# Mutating a minibinder against photosystem II extrinsic protein V

The target is photosystem II extrinsic protein V from Cyanothece sp.

Target sequence: AQLDATTRTVALNDQGKNITLSRRQVEDGQRLFNEACASCHAGGITKTNPSLDLSPETLALATPRRDSVAGLVDYMKDPTTYDGEDSIAEIHPSIKSADIYPKMRNLSEQDLTAIAGYILVQPKVQGEKWGGGKIYF

Starting binder, the first template: MKEELKKLAKMVLKARELSKDPSKREEYKEILVNAMALGFAVFAMARAEGDKEAKRMLLAIFKQLFKMLMAAGLATEEEAKKVMNMIREEIKRQ

Modelled complex:
């Protein structure tokens, strides 16, 4: 098993706490990410806005910070512009907008945690291939 | 401007790492001041080009930068609010 506990240890929040995800959580996160997120975010890119990818650097400088499980879960519940000033739930899949994005409708807190964990693990596994690499361009 | 925005981002992330090491306090303050100067240059470029997305990215980055500047005693809360509001007004113009 090449996905060791160090690799599965990611930021829980932006206050210095970490969480170690189980292998099952990362596997579930991959499946859920592929089902609900990958149409736009495969490989950690953002097809509709390549400047705002899922790389750790991009997530870290958002406001609120999105480079933790808590930050990403909050985003998936009620997404905002990069500066945090406005909700974008009407144009981005989320729990808040699950009425128009049905793939979000039945995602539990545990599911969102798994997705967030998968996203945060990928740069540790794939390095710079996760995010702004030219996978589709 | 894209290259300058990337450089600013790297500087702010470097500052965050330096903030963890008290022995690096002088370097930390220096990079914060330089990041602030670059940030204003990036803002001028984003305004000249009418690039709303760059302005939003800059606002996000400046929020993070000014948290560190205020904690280091290099900016006041009033100064931070004025800068943020200036950027917000530019975003609204588009």
């Amino acid at each position: 098993a090449q996905l060791d506990a160090t690799t599965r240890t990611v930021a829980l929040n932006d206050q210095g706490k970490n969480i170690t995800l189980s292998r099952r959580q990362v596997e579930d996160g991959q499946r859920l990410f592929n089902e609900a997120c990958a149409s736009c975010h495969a490989g950690g890119i953002t097809k509709t806005n390549p400047s705002l990818d899922l790389s750790p650097e991009t997530l870290a400088l958002a406001t609120p910070r999105r480079d933790s499980v808590a930050g990403l879960v909050d985003y998936m519940k009620d997404p905002t512009t990069y500066d945090g000033e406005d909700s974008i739930a009407e144009i981005h899949p989320s729990i808040k907008s699950a009425d128009i994005y049905p793939k979000m409708r039945n995602l539990s807190e545990q599911d969102l945690t798994a997705i967030a964990g998968y996203i945060l693990v990928q740069p540790k596994v794939q390095g710079e291939k996760w995010g702004g690499g030219k996978i589709y361009f | 401007m894209k290259e300058e925005l990337k450089k600013l981002a790297k500087m702010v992330l470097k500052a965050r790492e330096l903030s963890k090491d008290p022995s690096k306090r002088e370097e930390y303050k220096e990079i914060l001041v330089n990041a602030m100067a670059l940030g204003f240059a990036v803002f001028a470029m984003a305004r000249a080009e009418g690039d709303k997305e760059a302005k939003r990215m800059l606002l996000a980055i400046f929020k993070q930068l000014f948290k560190m500047l205020m904690a280091a005693g290099l900016a006041t809360e009033e100064e931070a609010k004025k800068v943020m509001n200036m950027i917000r007004e530019e975003i609204k113009r588009q």

All structures and binding effects here are computed rather than measured, so they may be mistaken.

## 1. M57V and R88Y

Problem: Would M57V with R88Y be a predicted gain or loss for binding to the target?

Solution: A gain. In binder helix 3, M57 lies against target L52 and Y82; V57 keeps Y82 and trades L52 for F137. Compact valine may suit these aromatic rings. In helix 4, Y88 still touches target E85 but lacks arginine's salt bridge, while binder K92 gains one to target D86. Neither mutation can take sole credit, and both enter the template.

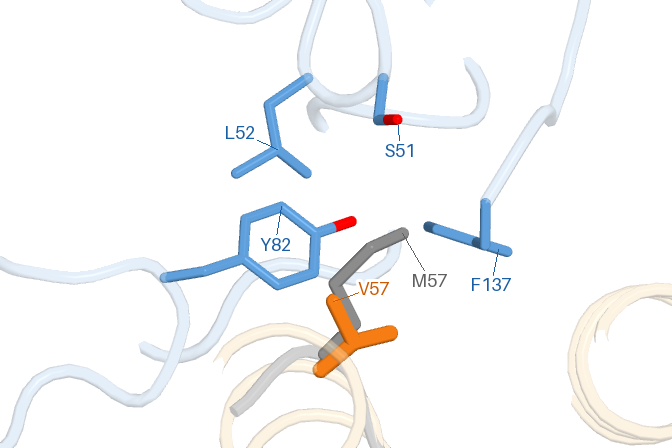
M57V, with the old side chain in gray, the new one in orange, and target S51, L52, Y82 and F137 in blue. Only one of the repeated predictions is pictured each time, with dashes for its possible hydrogen bonds; the text follows the consensus of the predictions, so the two can differ.

## 2. V57M and L59K

Problem: Assess whether V57M with L59K damages predicted binding.

Solution: It does; binding suffers badly, and the mutant cannot be placed reliably. In the template's helix 3, V57 meets target Y82 and F137, and L59 rests on target D83 and E85. Lysine might seem a natural partner for those acids, but any attraction fails to save this pair. The template stays.

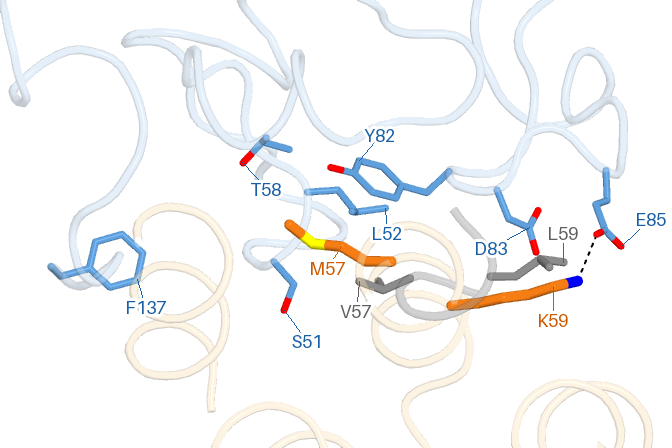
V57M and L59K near target L52, Y82, D83, E85 and F137.

## 3. A9M and Y88R

Problem: Is predicted binding gained or reduced with A9M and Y88R?

Solution: Neither; it is about unchanged. In helix 1, small A9 touches target I135 and F137, whereas the longer M9 reaches target E57, T58 and L61, and the binder shifts. Binder position 88 loses its steady contact with target E85. Gains and losses appear to cancel, and the template is kept.

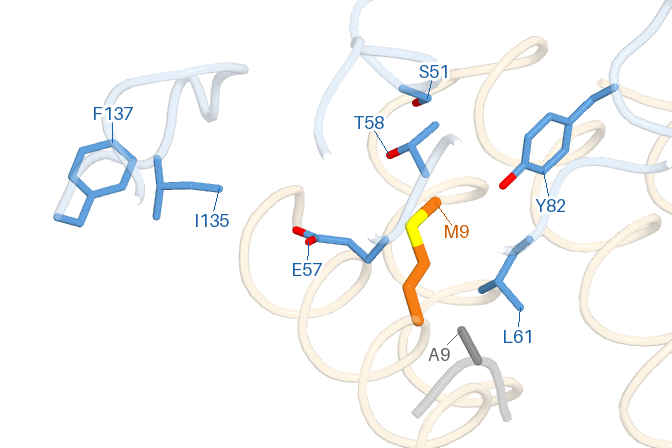
A9M among target E57, T58, L61, I135 and F137.

## 4. L59G and A60W

Problem: Claim: the L59G/A60W mutant and the template are predicted to bind about equally. True or false?

Solution: False; the mutant is predicted to bind far worse, with no dependable binding arrangement. Binder A60 sits against target A62, Y82 and D83, probably leaving too little room for tryptophan. Glycine removes the L59 side chain from target D83 and E85 and may loosen helix 3. Both mutations are dropped.

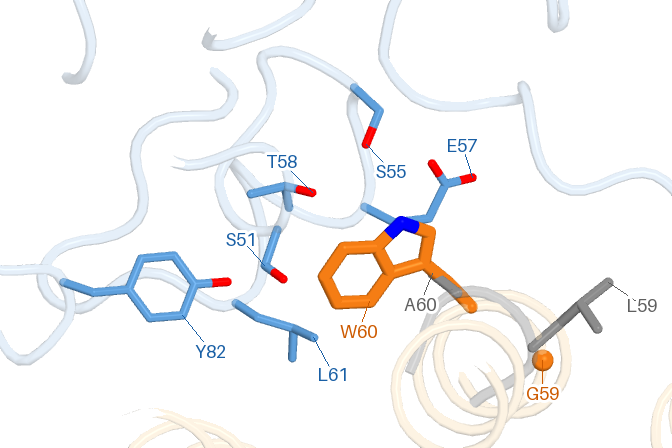
A60W and L59G, with the old binder overlaid on the new pose, near target E57, T58, L61 and Y82.

## 5. R56F and Y88E

Problem: Judge the R56F/Y88E mutant: does predicted binding drop?

Solution: Yes, it drops sharply, leaving the binder's position uncertain. R56 in helix 3 forms salt bridges with target D83 and D86 and a hydrogen bond with T81, none of which phenylalanine can supply. Y88E also puts an acid where the binder meets target E85. Either could clash with this acidic loop's chemistry, and the template stands.

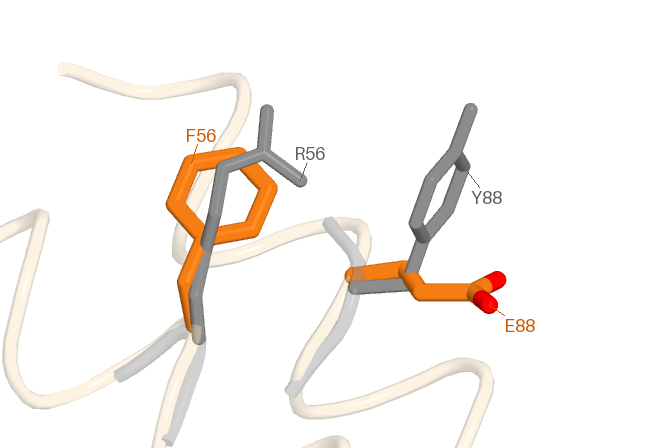
R56F and Y88E, with the old binder overlaid on the new pose and no target residue near enough to draw.

## 6. A9M and V12E

Problem: Would A9M with V12E be a gain or a loss for modelled binding?

Solution: A large loss, and no convincing complex emerges. In helix 1, A9 touches target I135 and F137, and V12 touches target L61. Since A9M is tolerated in mutant 3, the likelier cause is V12E, which would press a charge against a nonpolar leucine. Neither is adopted.

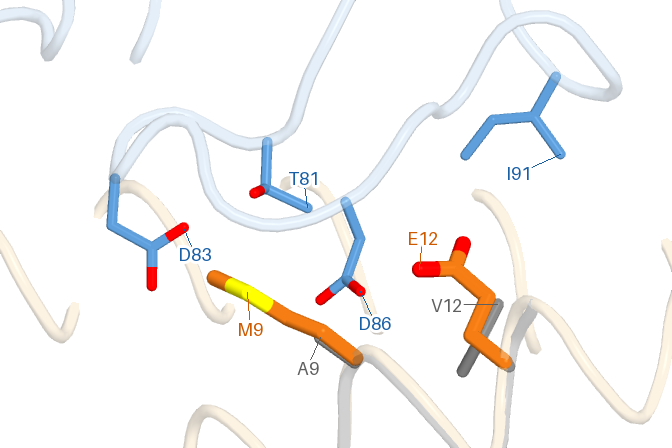
A9M and V12E, with the old binder overlaid on the new pose, near target T81, D83, D86 and I91.

## 7. A60S and F66Q

Problem: Assess whether A60S with F66Q damages predicted binding.

Solution: It doesn't; binding improves. Binder S60 keeps alanine's contacts with target Y82 and D83 and adds hydrogen bonds to target T63 and the backbone of L61. A small hydroxyl group seems to satisfy polar atoms here without crowding them. Position 66, also in helix 3, has no lasting target contact before or after, though an indirect effect is possible. Both mutations join the template.

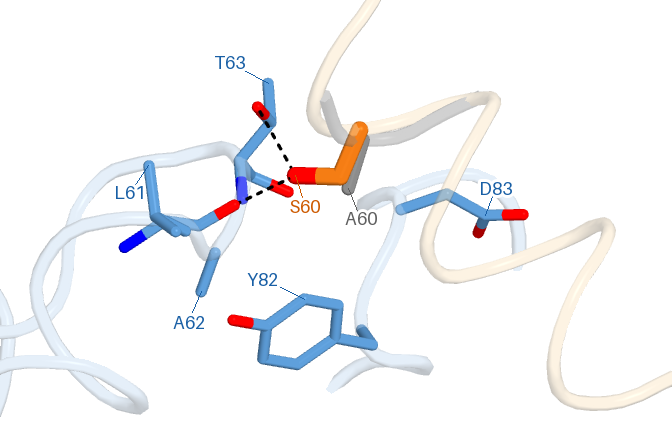
A60S beside target L61, A62, T63, Y82 and D83.

## 8. V57M and Q64H

Problem: Is predicted binding gained or reduced with V57M and Q64H?

Solution: Reduced. Binder V57 now contacts target Y82 and Y136; M57 gives up Y136 for L52 and F137. Further along helix 3, H64 keeps glutamine's hydrogen bonds to target L61, A62 and T63, loses the one to A60 and touches R65. Binder E53 also loses target S51 and Y136, so methionine may disturb that corner, but the two effects are not separated. The template is retained.

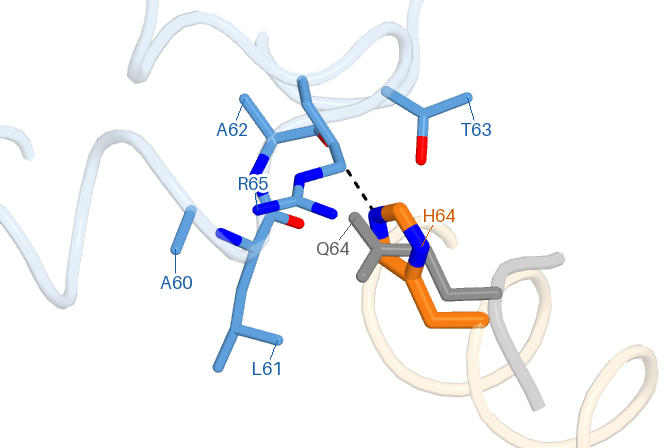
Q64H beside target A60, L61, A62, T63 and R65.

## 9. K6E and Y88L

Problem: Claim: the K6E/Y88L mutant and the template have about equal predicted binding. True or false?

Solution: False; the mutant is expected to bind far worse and finds no trustworthy placement. K6E reverses the charge of a helix 1 residue lying against target Y136. Y88L removes the hydroxyl that now hydrogen-bonds to target E85. Either could be responsible, and both are discarded.

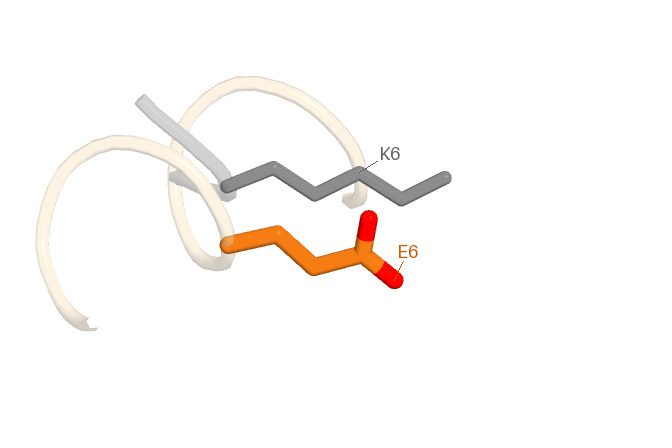
K6E, with the old binder overlaid on the new pose and no target residue within drawing range.

## 10. K6E and Y88R

Problem: Judge the K6E/Y88R mutant: does computed binding drop?

Solution: Yes, it drops steeply. The binder sits differently, with R88 forming salt bridges to target D83 and D86, while position 6 loses its hold on target Y136. K6E now accompanies two large losses, whereas Y88R is tolerated in mutant 3. This points to the glutamate, perhaps unwelcome at a site already rich in acids. The template stays.

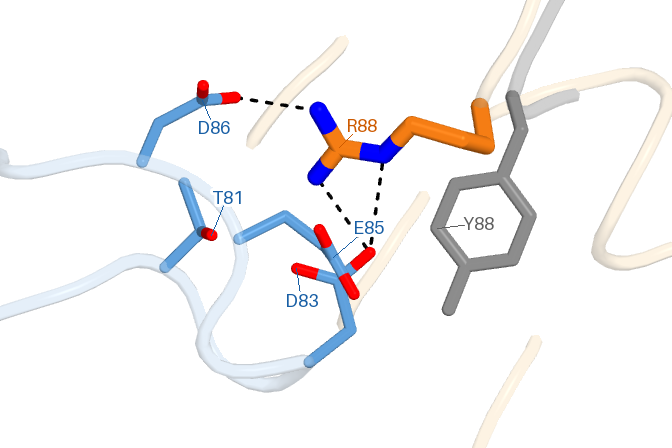
Y88R, with the old binder overlaid on the new pose, near target T81, D83, E85 and D86.

## 11. L5V and K63R

Problem: Would L5V with K63R be a predicted gain or loss for binding?

Solution: A large loss. V5 in helix 1 touches target Y136, as leucine does. R63 in helix 3 preserves lysine's contact with target T63, hydrogen bond to the D83 backbone and salt bridge to E85. Other contacts come and go, but they do not explain so large a drop. Neither mutation is kept.

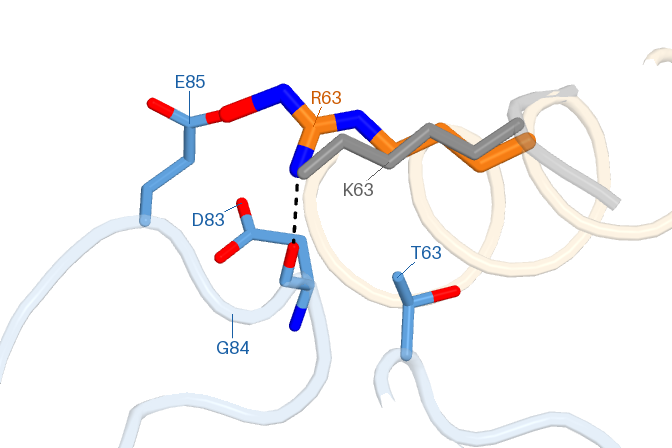
K63R beside target T63, D83, G84 and E85.

## 12. E53D and S60G

Problem: Assess whether E53D with S60G damages modelled binding.

Solution: It does; binding suffers severely, and the complex becomes uncertain. E53 in helix 3 hydrogen-bonds to target N49 and S51 and touches Y136, which the shorter aspartate may fail to reach. S60G removes the hydroxyl facing target L61 and T63 and may make the helix more flexible. The template is unchanged.

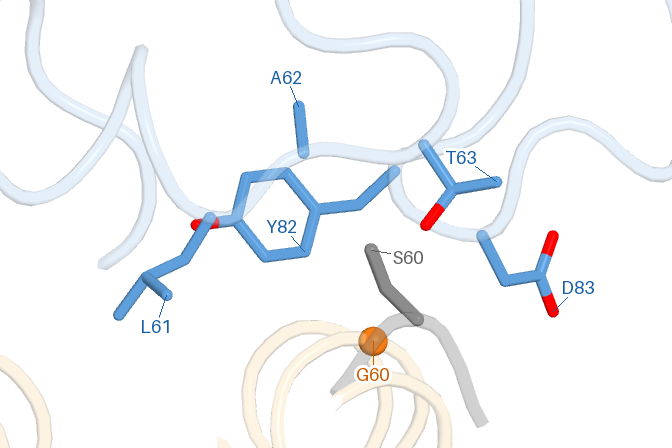
S60G beside target L61, A62, T63, Y82 and D83.

## 13. K2R and S60A

Problem: Is predicted binding gained or reduced with K2R and S60A?

Solution: Greatly reduced. In helix 1, K2 only grazes target I135, while R2 hydrogen-bonds to its backbone. However, binder A60 lacks serine's side-chain bonds to target L61 and T63, and binder E53 loses target N49, S51 and Y136. Together with mutants 7 and 12, this suggests that the serine hydroxyl matters. The template keeps K2 and S60.

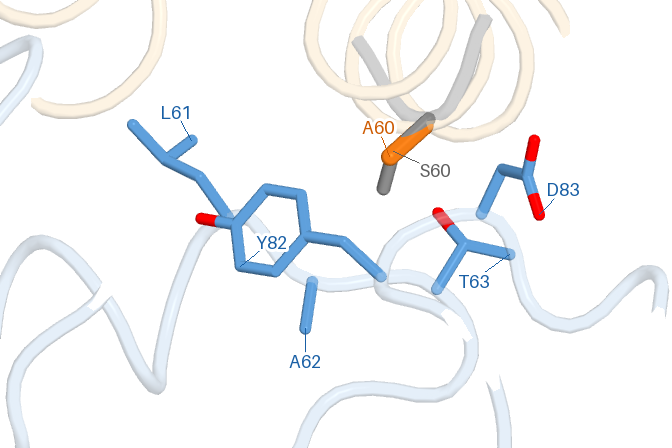
S60A beside target L61, A62, T63, Y82 and D83.

## 14. L5V and Q64F

Problem: Claim: the L5V/Q64F mutant is expected to bind about as well as the template. True or false?

Solution: False; predicted binding is far worse, with no reliable fit. Phenylalanine cannot replace the side-chain hydrogen bonds that binder Q64 makes along target A60 to T63. L5V, which shortens the side chain against target Y136 and favors a helix less, also appears in mutant 11 and may share the blame. Both are set aside.

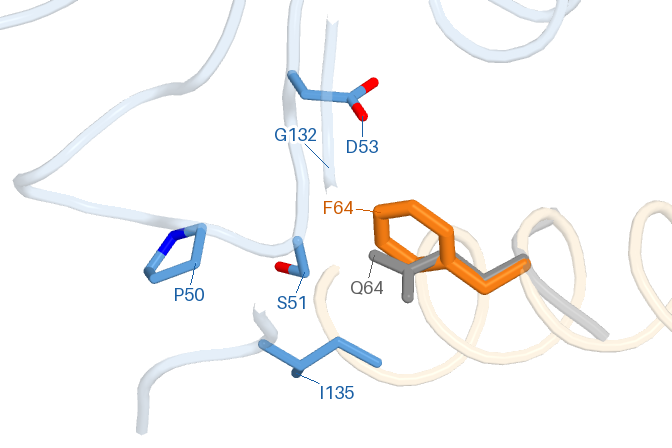
Q64F, with the old binder overlaid on the new pose, near target P50, S51, D53, G132 and I135.

## 15. Q64H and Y88R

Problem: Judge the Q64H/Y88R mutant: does predicted binding drop?

Solution: No, it climbs. Binder H64 retains hydrogen bonds to target L61, A62 and T63 and adds contact with R65. R88 replaces tyrosine's hydrogen bond to target E85 with a salt bridge, and binder S60 gains a bond to the target Y82 backbone. Histidine makes the same contacts in mutant 8, so its partner mutations probably explain the different outcomes. Both enter the template.

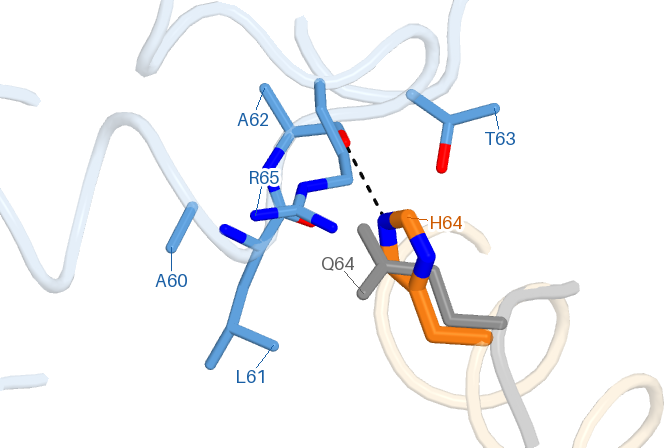
Q64H with target A60, L61, A62, T63 and R65.

## The resulting design

Mutant 15 is the best overall, predicted to bind far better than the start, with a confidently modelled interface. It carries M57V, A60S, Q64H and F66Q, while position 88 is back to arginine.

Final binder: MKEELKKLAKMVLKARELSKDPSKREEYKEILVNAMALGFAVFAMARAEGDKEAKRVLLSIFKHLQKMLMAAGLATEEEAKKVMNMIREEIKRQ

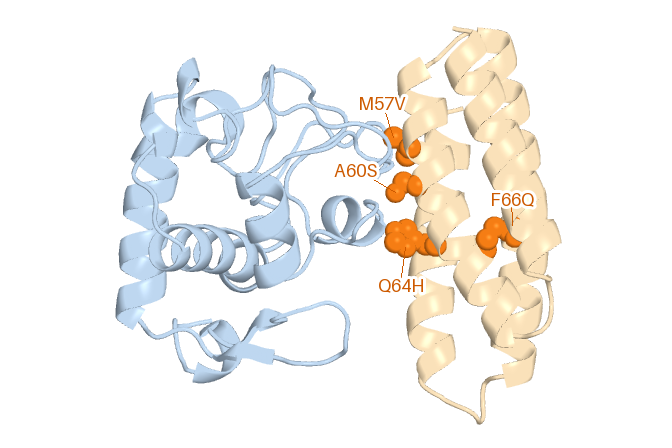
The final complex, with the target in pale blue, the binder in pale orange and side chains that differ from the start as orange spheres.

## What this target wants from a binder

Because the mutations come in pairs, individual preferences are inferred. Helix 3 carries most of the interface. There the predictions favor a small hydrogen-bonding serine at 60 and histidine or glutamine at 64, both facing target L61 to T63, plus compact valine at 57 against target Y82 and Y136. They also favor keeping the long E53 toward target N49.

Against target D83, E85 and D86, the predictions favor positive binder residues R56, K63 and R88 alongside nonpolar L59, although tyrosine also serves at 88. In helix 1, they favor L5 and K6 on target Y136 and nonpolar V12 on target L61.

The predicted losses argue against acids at binder positions 6, 12 and 88, bulky nonpolar rings at 56, 60 and 64, glycine at 59 or 60, and methionine at 57. Even conservative swaps such as L5V, K63R and E53D appear in mutants predicted to bind far worse.